A nanobody against ubiquitin-like small modifier protein 1

Let us begin with a phenylalanine. It sits on a strand of our target, ubiquitin-like small modifier protein 1 from Symbiobacterium, and forms a hydrophobic patch with a methionine, a valine and a tyrosine. Our binder is a nanobody of 115 residues. Every structure and binding outcome we discuss comes from computation, not from measurement.

Here is the target: MRIRLYGLLRDAAERQTALEMDVCEGETVGSLIDRLVAKYPRMRPLLFERPGVLYRHVMIVRNGRDVRDGEGLATPVLPDDEMAIFPPSAGG

And here is the starting nanobody: EVQLVESGGGLVQAGESLRLSCAASGSVSNIEYRGWYRQPPGKQREGVAAIFSDGYIFYAESVKGRFAISKANAKNTVYLQMNSLRPEDTAVYYCKVFYNGEVYWGQGTQVTVSS

Predicted structure:
């Protein structure tokens, strides 16, 4: 599974613009994000307001679709999926 | 605030083409995500195509090779070129923009493809 990183997430991921991650059986967007943050702990303050709660200004896109338009963090993921993560904007 | 104006929908025959436009108004720059969604009659809204700020493009499997998304940054406009239209493409098409931490939706434009 490919994960595209935007904004400050690239710095938190050692300047990588994209990552490859294996998909576990029964994996969801939420469980995948937890595993990602476990690997790159500096992502946590960019994504979560508190445990299990994304900042409202974070967008996660699965296969071109914003996950909030569906099941949110409970959205199932598959090995061939593509995901993009947009942290809160630093601009203004 | 951002306002989205969609245009280009209509009634066409199977096999014909349409081009949808979605123009963002207001003082915007470097829009992070622009997506096209569609809602077929009696069904849930589904993703069709998306273009990201770095130029990466995604297509739903059902439209690959037939639809093309593009953008004109100077006009803050995203386009969806829809070729080889099928009756199954009949839906209300919406654009969605993610900008500066906020989500914006267009009002929708009807596309009807008759056999």
């Amino acid at each position: 599974m490919r994960i595209r990183l935007y904004g400050l997430l690239r710095d938190a991921a050692e300047r990588q613009t994209a990552l490859e991650m294996d998909v576990c059986e029964g994996e969801t967007v939420g469980s995948l994000i937890d595993r990602l943050v476990a690997k790159y702990p500096r992502m946590r303050p960019l994504l979560f307001e508190r445990p299990g709660v994304l900042y409202r200004h974070v967008m996660i896109v699965r296969n071109g679709r914003d996950v909030r338009d569906g099941e949110g963090l409970a959205t199932p993921v598959l090995p061939d999926d593509e995901m993009a993560i947009f942290p809160p904007s630093a601009g203004g | 605030e951002v306002q989205l104006v969609e245009s280009g929908g209509g009634l066409v025959q199977a096999g014909e083409s349409l081009r949808l436009s979605c123009a963002a108004s207001g003082s915007v720059s470097n829009i992070e995500y622009r997506g096209w969604y569609r809602q077929p009659p009696g069904k849930q809204r589904e993703g069709v195509a998306a273009i990201f700020s770095d130029g990466y493009i995604f297509y739903a499997e059902s439209v690959k090779g037939r639809f093309a998304i593009s953008k004109a940054n100077a006009k803050n406009t995203v386009y969806l070129q829809m070729n080889s239209l099928r009756p199954e493409d009949t839906a209300v098409y919406y654009c969605k923009v993610f900008y500066n931490g906020e989500v914006y939706w267009g009002q929708g434009t009807q596309v009807t493809v008759s056999s």

We number sequentially along each chain, without an antibody numbering scheme. That phenylalanine is the target's F86, and its companions are M59, V61 and Y6. At the start, binder residues E32, Y33, F52 and F98 gather around it. To one side, CDR2 reaches the target's R4 and E82. Elsewhere, framework Y37 and CDR3's K96 meet the target's D66 and D69. All mutations are in the binder.

Trial 1. Predicted affinity after Y56F and N100G stands above that of the starting design. In CDR2, residue 56 still rests against the target's R4 but gives up its hydrogen bond to E82. In CDR3, residue 100 loses its hydrogen bond to the target's S89, and a backbone bond from binder R45 to target R65 also disappears. These losses do not explain the gain, and this trial alone cannot apportion the credit. We carry both mutations forward.

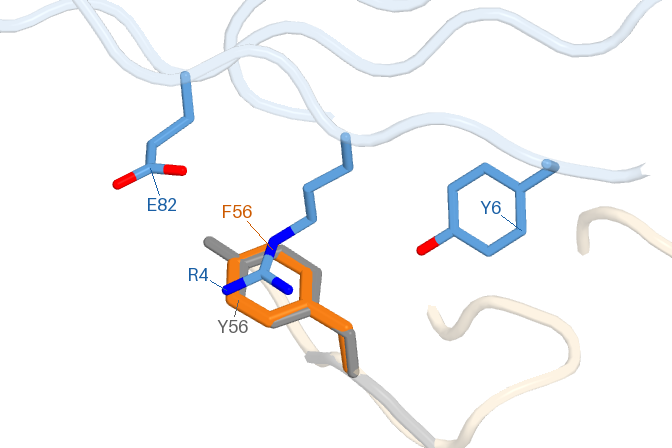
Y56F is shown with target R4, Y6 and E82, the old side chain in gray, the new one in orange and the target's residues in blue. In every panel, a dashed line is a polar contact in that particular model; a bond that most other predictions lack is treated as absent in the text.

Trial 2. Modelled binding by the F58M variant trails that of the best design so far. The CDR2 phenylalanine lies against the target's N63 and G64; methionine keeps those contacts and extends to E82, M83 and A84. Binder D54 gains a salt bridge to target R4, while binder Y33 loses touch with F86. A flexible chain may touch more residues without fitting better. We keep F58.

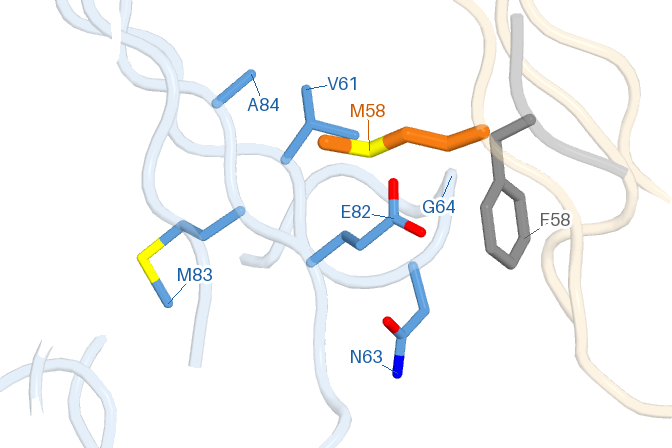
F58M is shown with target N63, G64, E82, M83 and A84.

Trial 3. Versus the best design so far, the F58L variant is predicted to be a far weaker binder. It cannot be placed reliably on the target, so we have no new contacts to inspect. Perhaps leucine's forked end fits poorly where the flat ring meets the target's N63 and G64. We discard it.

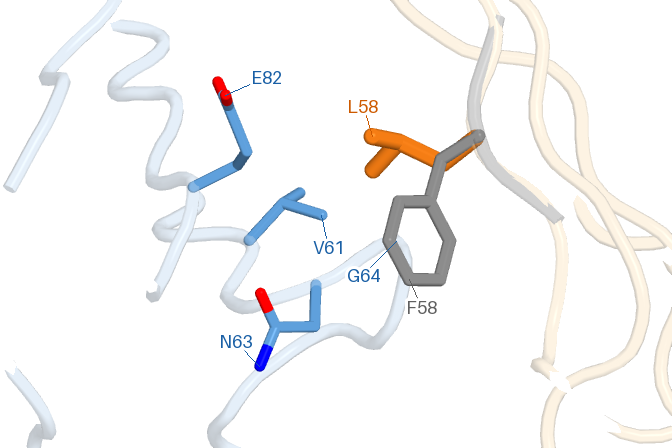
F58L, laid onto the earlier design's pose, is shown with target V61, N63, G64 and E82.

Trial 4. Applied to the best design so far, F58D strongly disfavors binding in the prediction. Again, no dependable arrangement of the complex emerges. Replacing the ring beside the target's N63 and G64 with a carboxylate could partly bury a charge near the acidic E82, although that is only an inference. F58 stays.

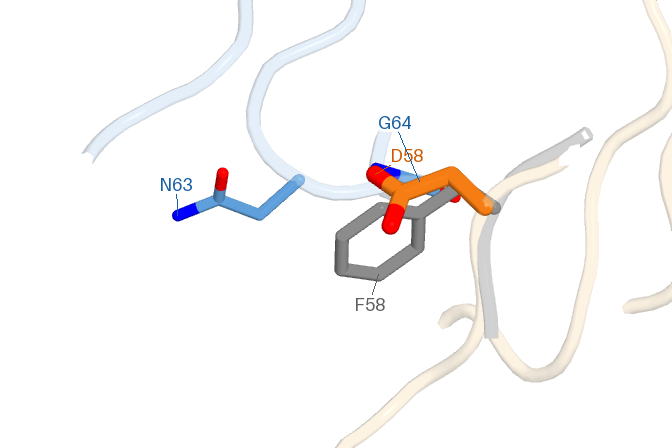
F58D is shown with target N63 and G64.

Trial 5. With F56Y, the binder is expected to bind less tightly. Tyrosine keeps the contact with the target's R4 and restores the hydrogen bond to E82. This reversal isolates one mutation from trial 1 and shows that phenylalanine is favored here. Possibly the hydrogen bond does not repay the cost of stripping water from both partners. We keep F56.

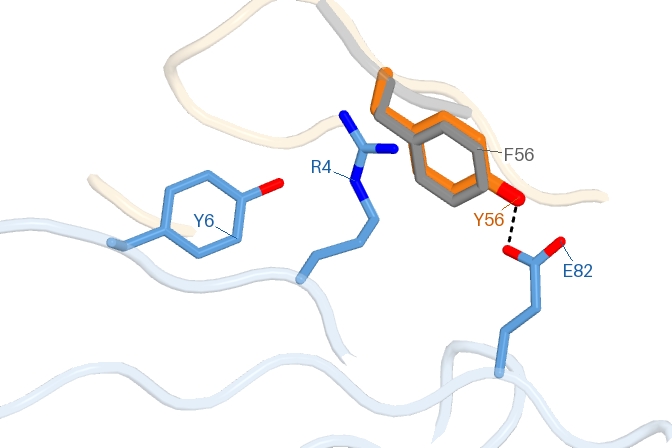
F56Y is shown with target R4, Y6 and E82.

Trial 6. G100A in the binder is expected to leave affinity for the target about intact. Glycine and alanine both merely graze the target's S89, so the extra methyl group apparently finds little to grip or disturb. Glycine remains.

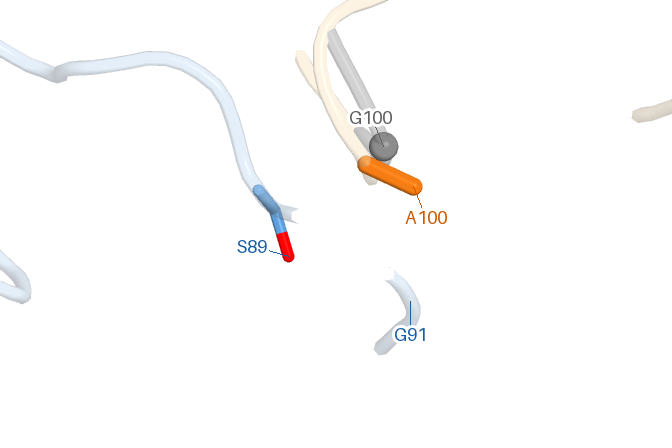
G100A is shown with target S89 and G91.

Trial 7. Predicted affinity after S29T stands roughly level with that of the best design so far. Neither side chain makes a lasting contact with the target, which probably explains why this CDR1 position is indifferent to the swap. We keep serine.

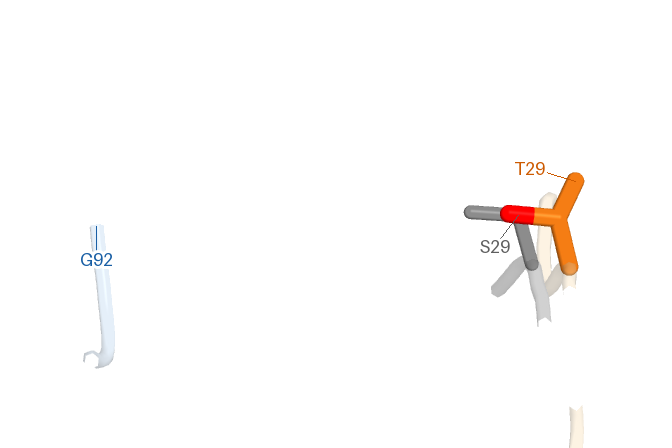
S29T is shown with target G92.

Trial 8. Modelled binding by the F52L variant surpasses that of the best design so far. The CDR2 phenylalanine touches the target's Y6, V61, A84 and F86, whereas leucine retains only Y6 and F86. Meanwhile, binder F58 gains contact with target E82, and binder Y33 loses contact with F86. Fewer contacts offer no obvious explanation, but a smaller hydrophobic side chain may let the surfaces settle together more comfortably. We carry L52 forward.

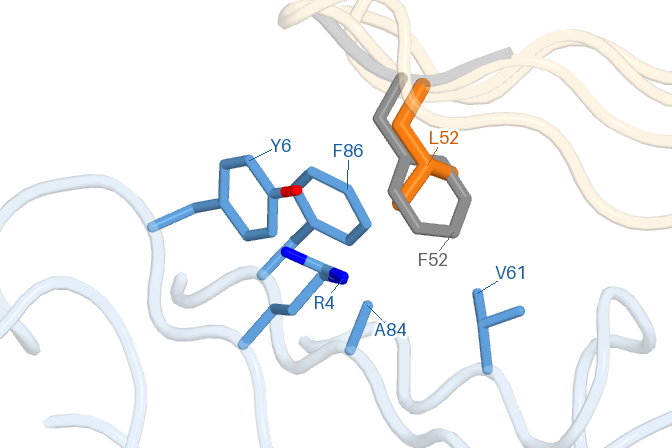
F52L is shown with target Y6, V61, A84 and F86.

Trial 9. Versus the best design so far, the variant with F98W and G101L is predicted to be much the weaker binder. In CDR3, F98 lies against the target's H57, M59 and F86; tryptophan loses F86. Leucine at 101 keeps the backbone hydrogen bond to the target's H57 and adds contact with H57, P88 and S89. Extra bulk may unseat the loop, but this trial cannot assign the blame. We take neither mutation.

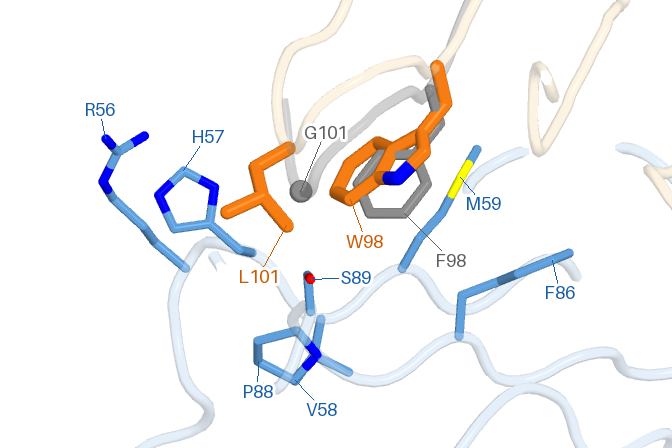
F98W and G101L are shown with target H57, M59, F86, P88 and S89.

Trial 10. Applied to the best design so far, G101P is predicted to disfavor binding. The backbone hydrogen bond to the target's H57 survives, and the proline ring now leans on that histidine. The contacts reveal no loss, so I suspect the loop benefits from glycine's small size or backbone freedom. G101 stays.

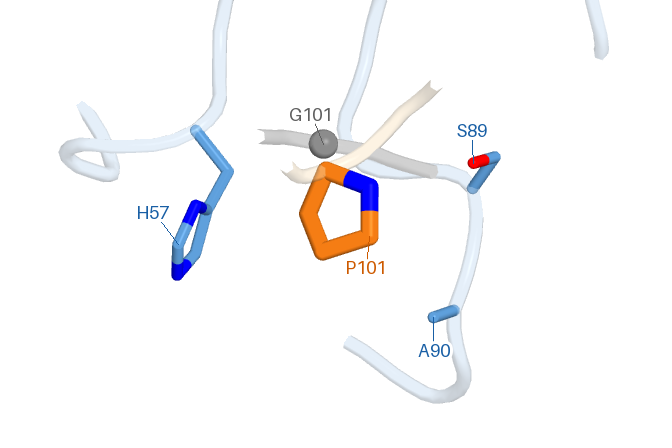
G101P is shown with target H57, S89 and A90.

Trial 11. With F98Y and E102F, the binder is expected to bind less tightly. Tyrosine keeps the target's M59 and F86 but exchanges packing against H57 for a hydrogen bond to its backbone. Next along CDR3, residue 102 trades its salt bridge with the target's R56 for contact with H57. Losing that charge pair is a plausible cost, though we cannot separate the two mutations. We drop both.

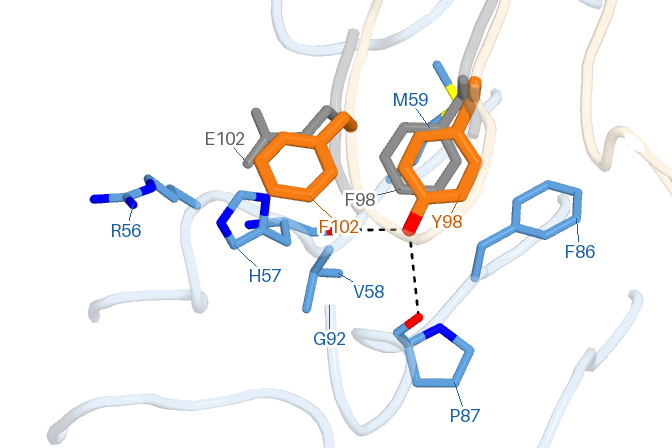
F98Y and E102F are shown with target R56, H57, M59 and F86.

Trial 12. G101L on its own is expected to lower affinity for the target. Leucine preserves the backbone bond to the target's H57 and touches H57 and P88, while binder E32 gains a hydrogen bond to the backbone of target G91. As with proline, added contact seems not to make up for losing glycine, so we keep G101. The drop is smaller than in trial 9, suggesting that F98W adds a penalty of its own there.

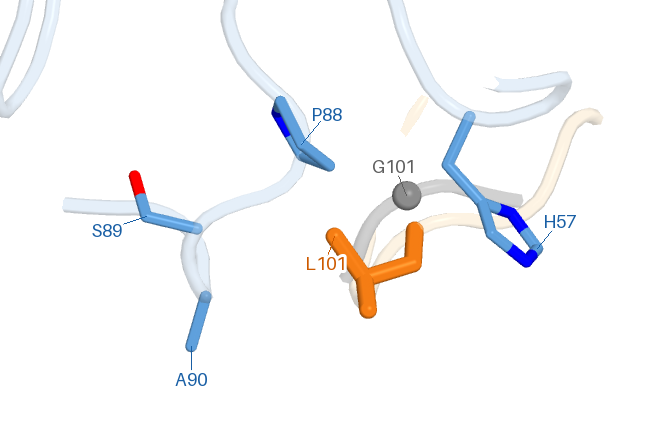
G101L is shown with target H57, P88, S89 and A90.

Trial 13. Predicted affinity after S53I stands above that of the best design so far. The CDR2 serine only brushes the target's Y6 and F86, while isoleucine sits against Y6. It probably extends the hydrophobic cover that neighboring L52 gives this aromatic ring. We carry I53 forward.

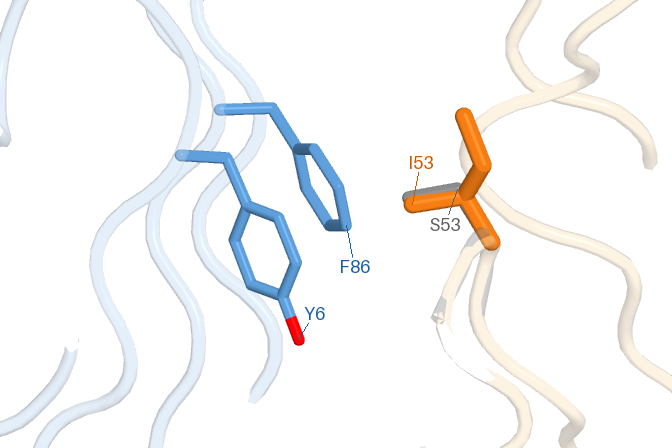
S53I is shown with target Y6 and F86.

Trial 14. Modelled binding by the variant with E32N and E102D resembles that of the best design so far. In CDR1, asparagine lies against the target's F86 just as glutamate does. At 102, both acids form a salt bridge with the target's R56 and a hydrogen bond with H57. Binder D54 also picks up a salt bridge to target R4, with no evident net benefit. We adopt neither mutation.

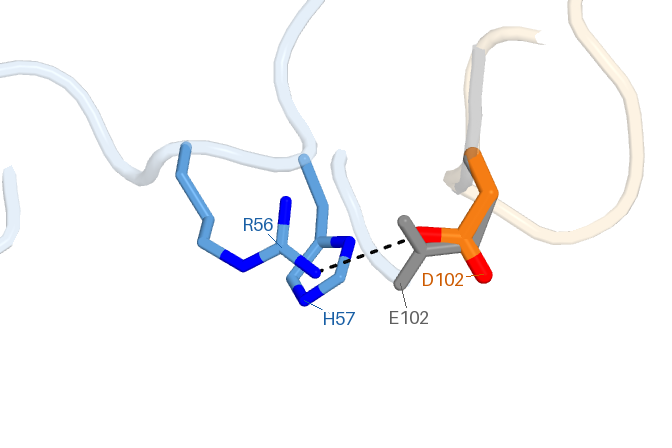
E102D is shown with target R56 and H57.

Trial 15. Versus the best design so far, the F58T variant is probably an equally good binder. Threonine maintains contact with the target's N63 and G64 but loses E82, which binder F56 now touches. So a ring is not essential, at least with L52 and I53 present. The neighbor may compensate, but the contacts do not settle why threonine is tolerated when methionine, leucine and aspartate are not on the earlier design. We retain F58.

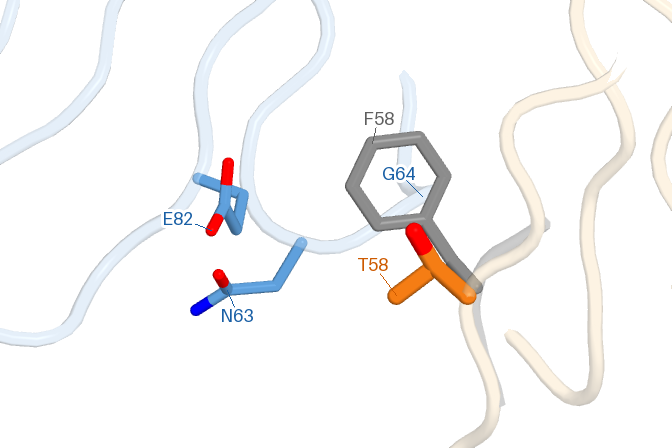
F58T is shown with target N63, G64 and E82.

Trial 16. Applied alone to the best design so far, E102D is about binding-neutral in the prediction. The shorter acid keeps the salt bridge to the target's R56 but loses the hydrogen bond to H57, which suggests that this bond contributes little. We keep E102.

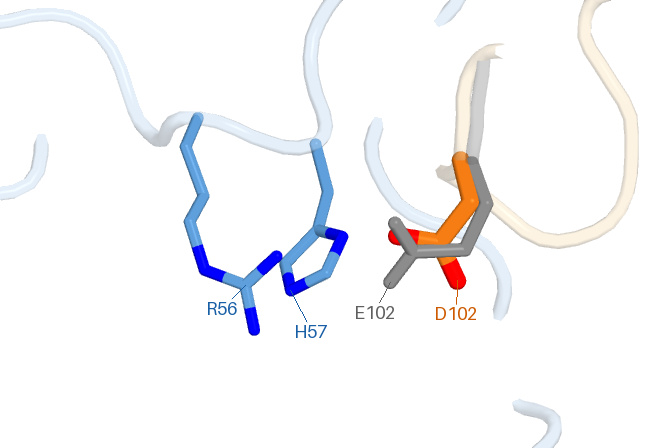
E102D is shown with target R56 and H57.

The overall best design comes from trial 13 and carries F52L, S53I, Y56F and N100G. It is predicted to bind far better than the starting nanobody, with a confidently modelled interface.

Here is its sequence: EVQLVESGGGLVQAGESLRLSCAASGSVSNIEYRGWYRQPPGKQREGVAAILIDGFIFYAESVKGRFAISKANAKNTVYLQMNSLRPEDTAVYYCKVFYGGEVYWGQGTQVTVSS

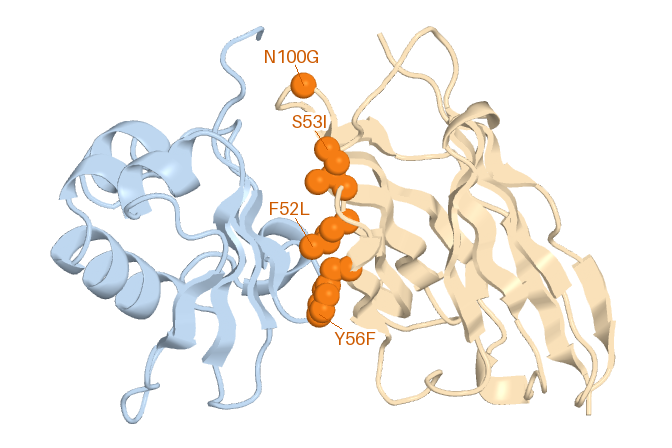
The whole final complex is shown with the target in pale blue, the binder in pale orange and the side chains that differ from the start as orange spheres.

So what does this target want? The predictions favor well-fitted hydrophobic side chains over its strands: binder L52 against Y6 and F86, I53 against Y6, and F98 against H57, M59 and F86. Beside the target's R4, they prefer phenylalanine to tyrosine at binder position 56. Against its N63 and G64, position 58 accepts phenylalanine or, in the final setting, threonine.

Near the target's R56 and H57, the predictions favor glycine at binder position 101 and accept either acid at 102. Binder Y33 covers the target's M59 and V61, while Y37 and K96 supply hydrogen bonds and positive charge to its D66 and D69. These three persist in the final interface, though no trial tests them.

The predictions argue against leucine, aspartate or methionine at 58, against proline or leucine at 101 and, less directly, against tryptophan at 98. Above all, they caution us against choosing a mutation simply because it adds a contact or a hydrogen bond.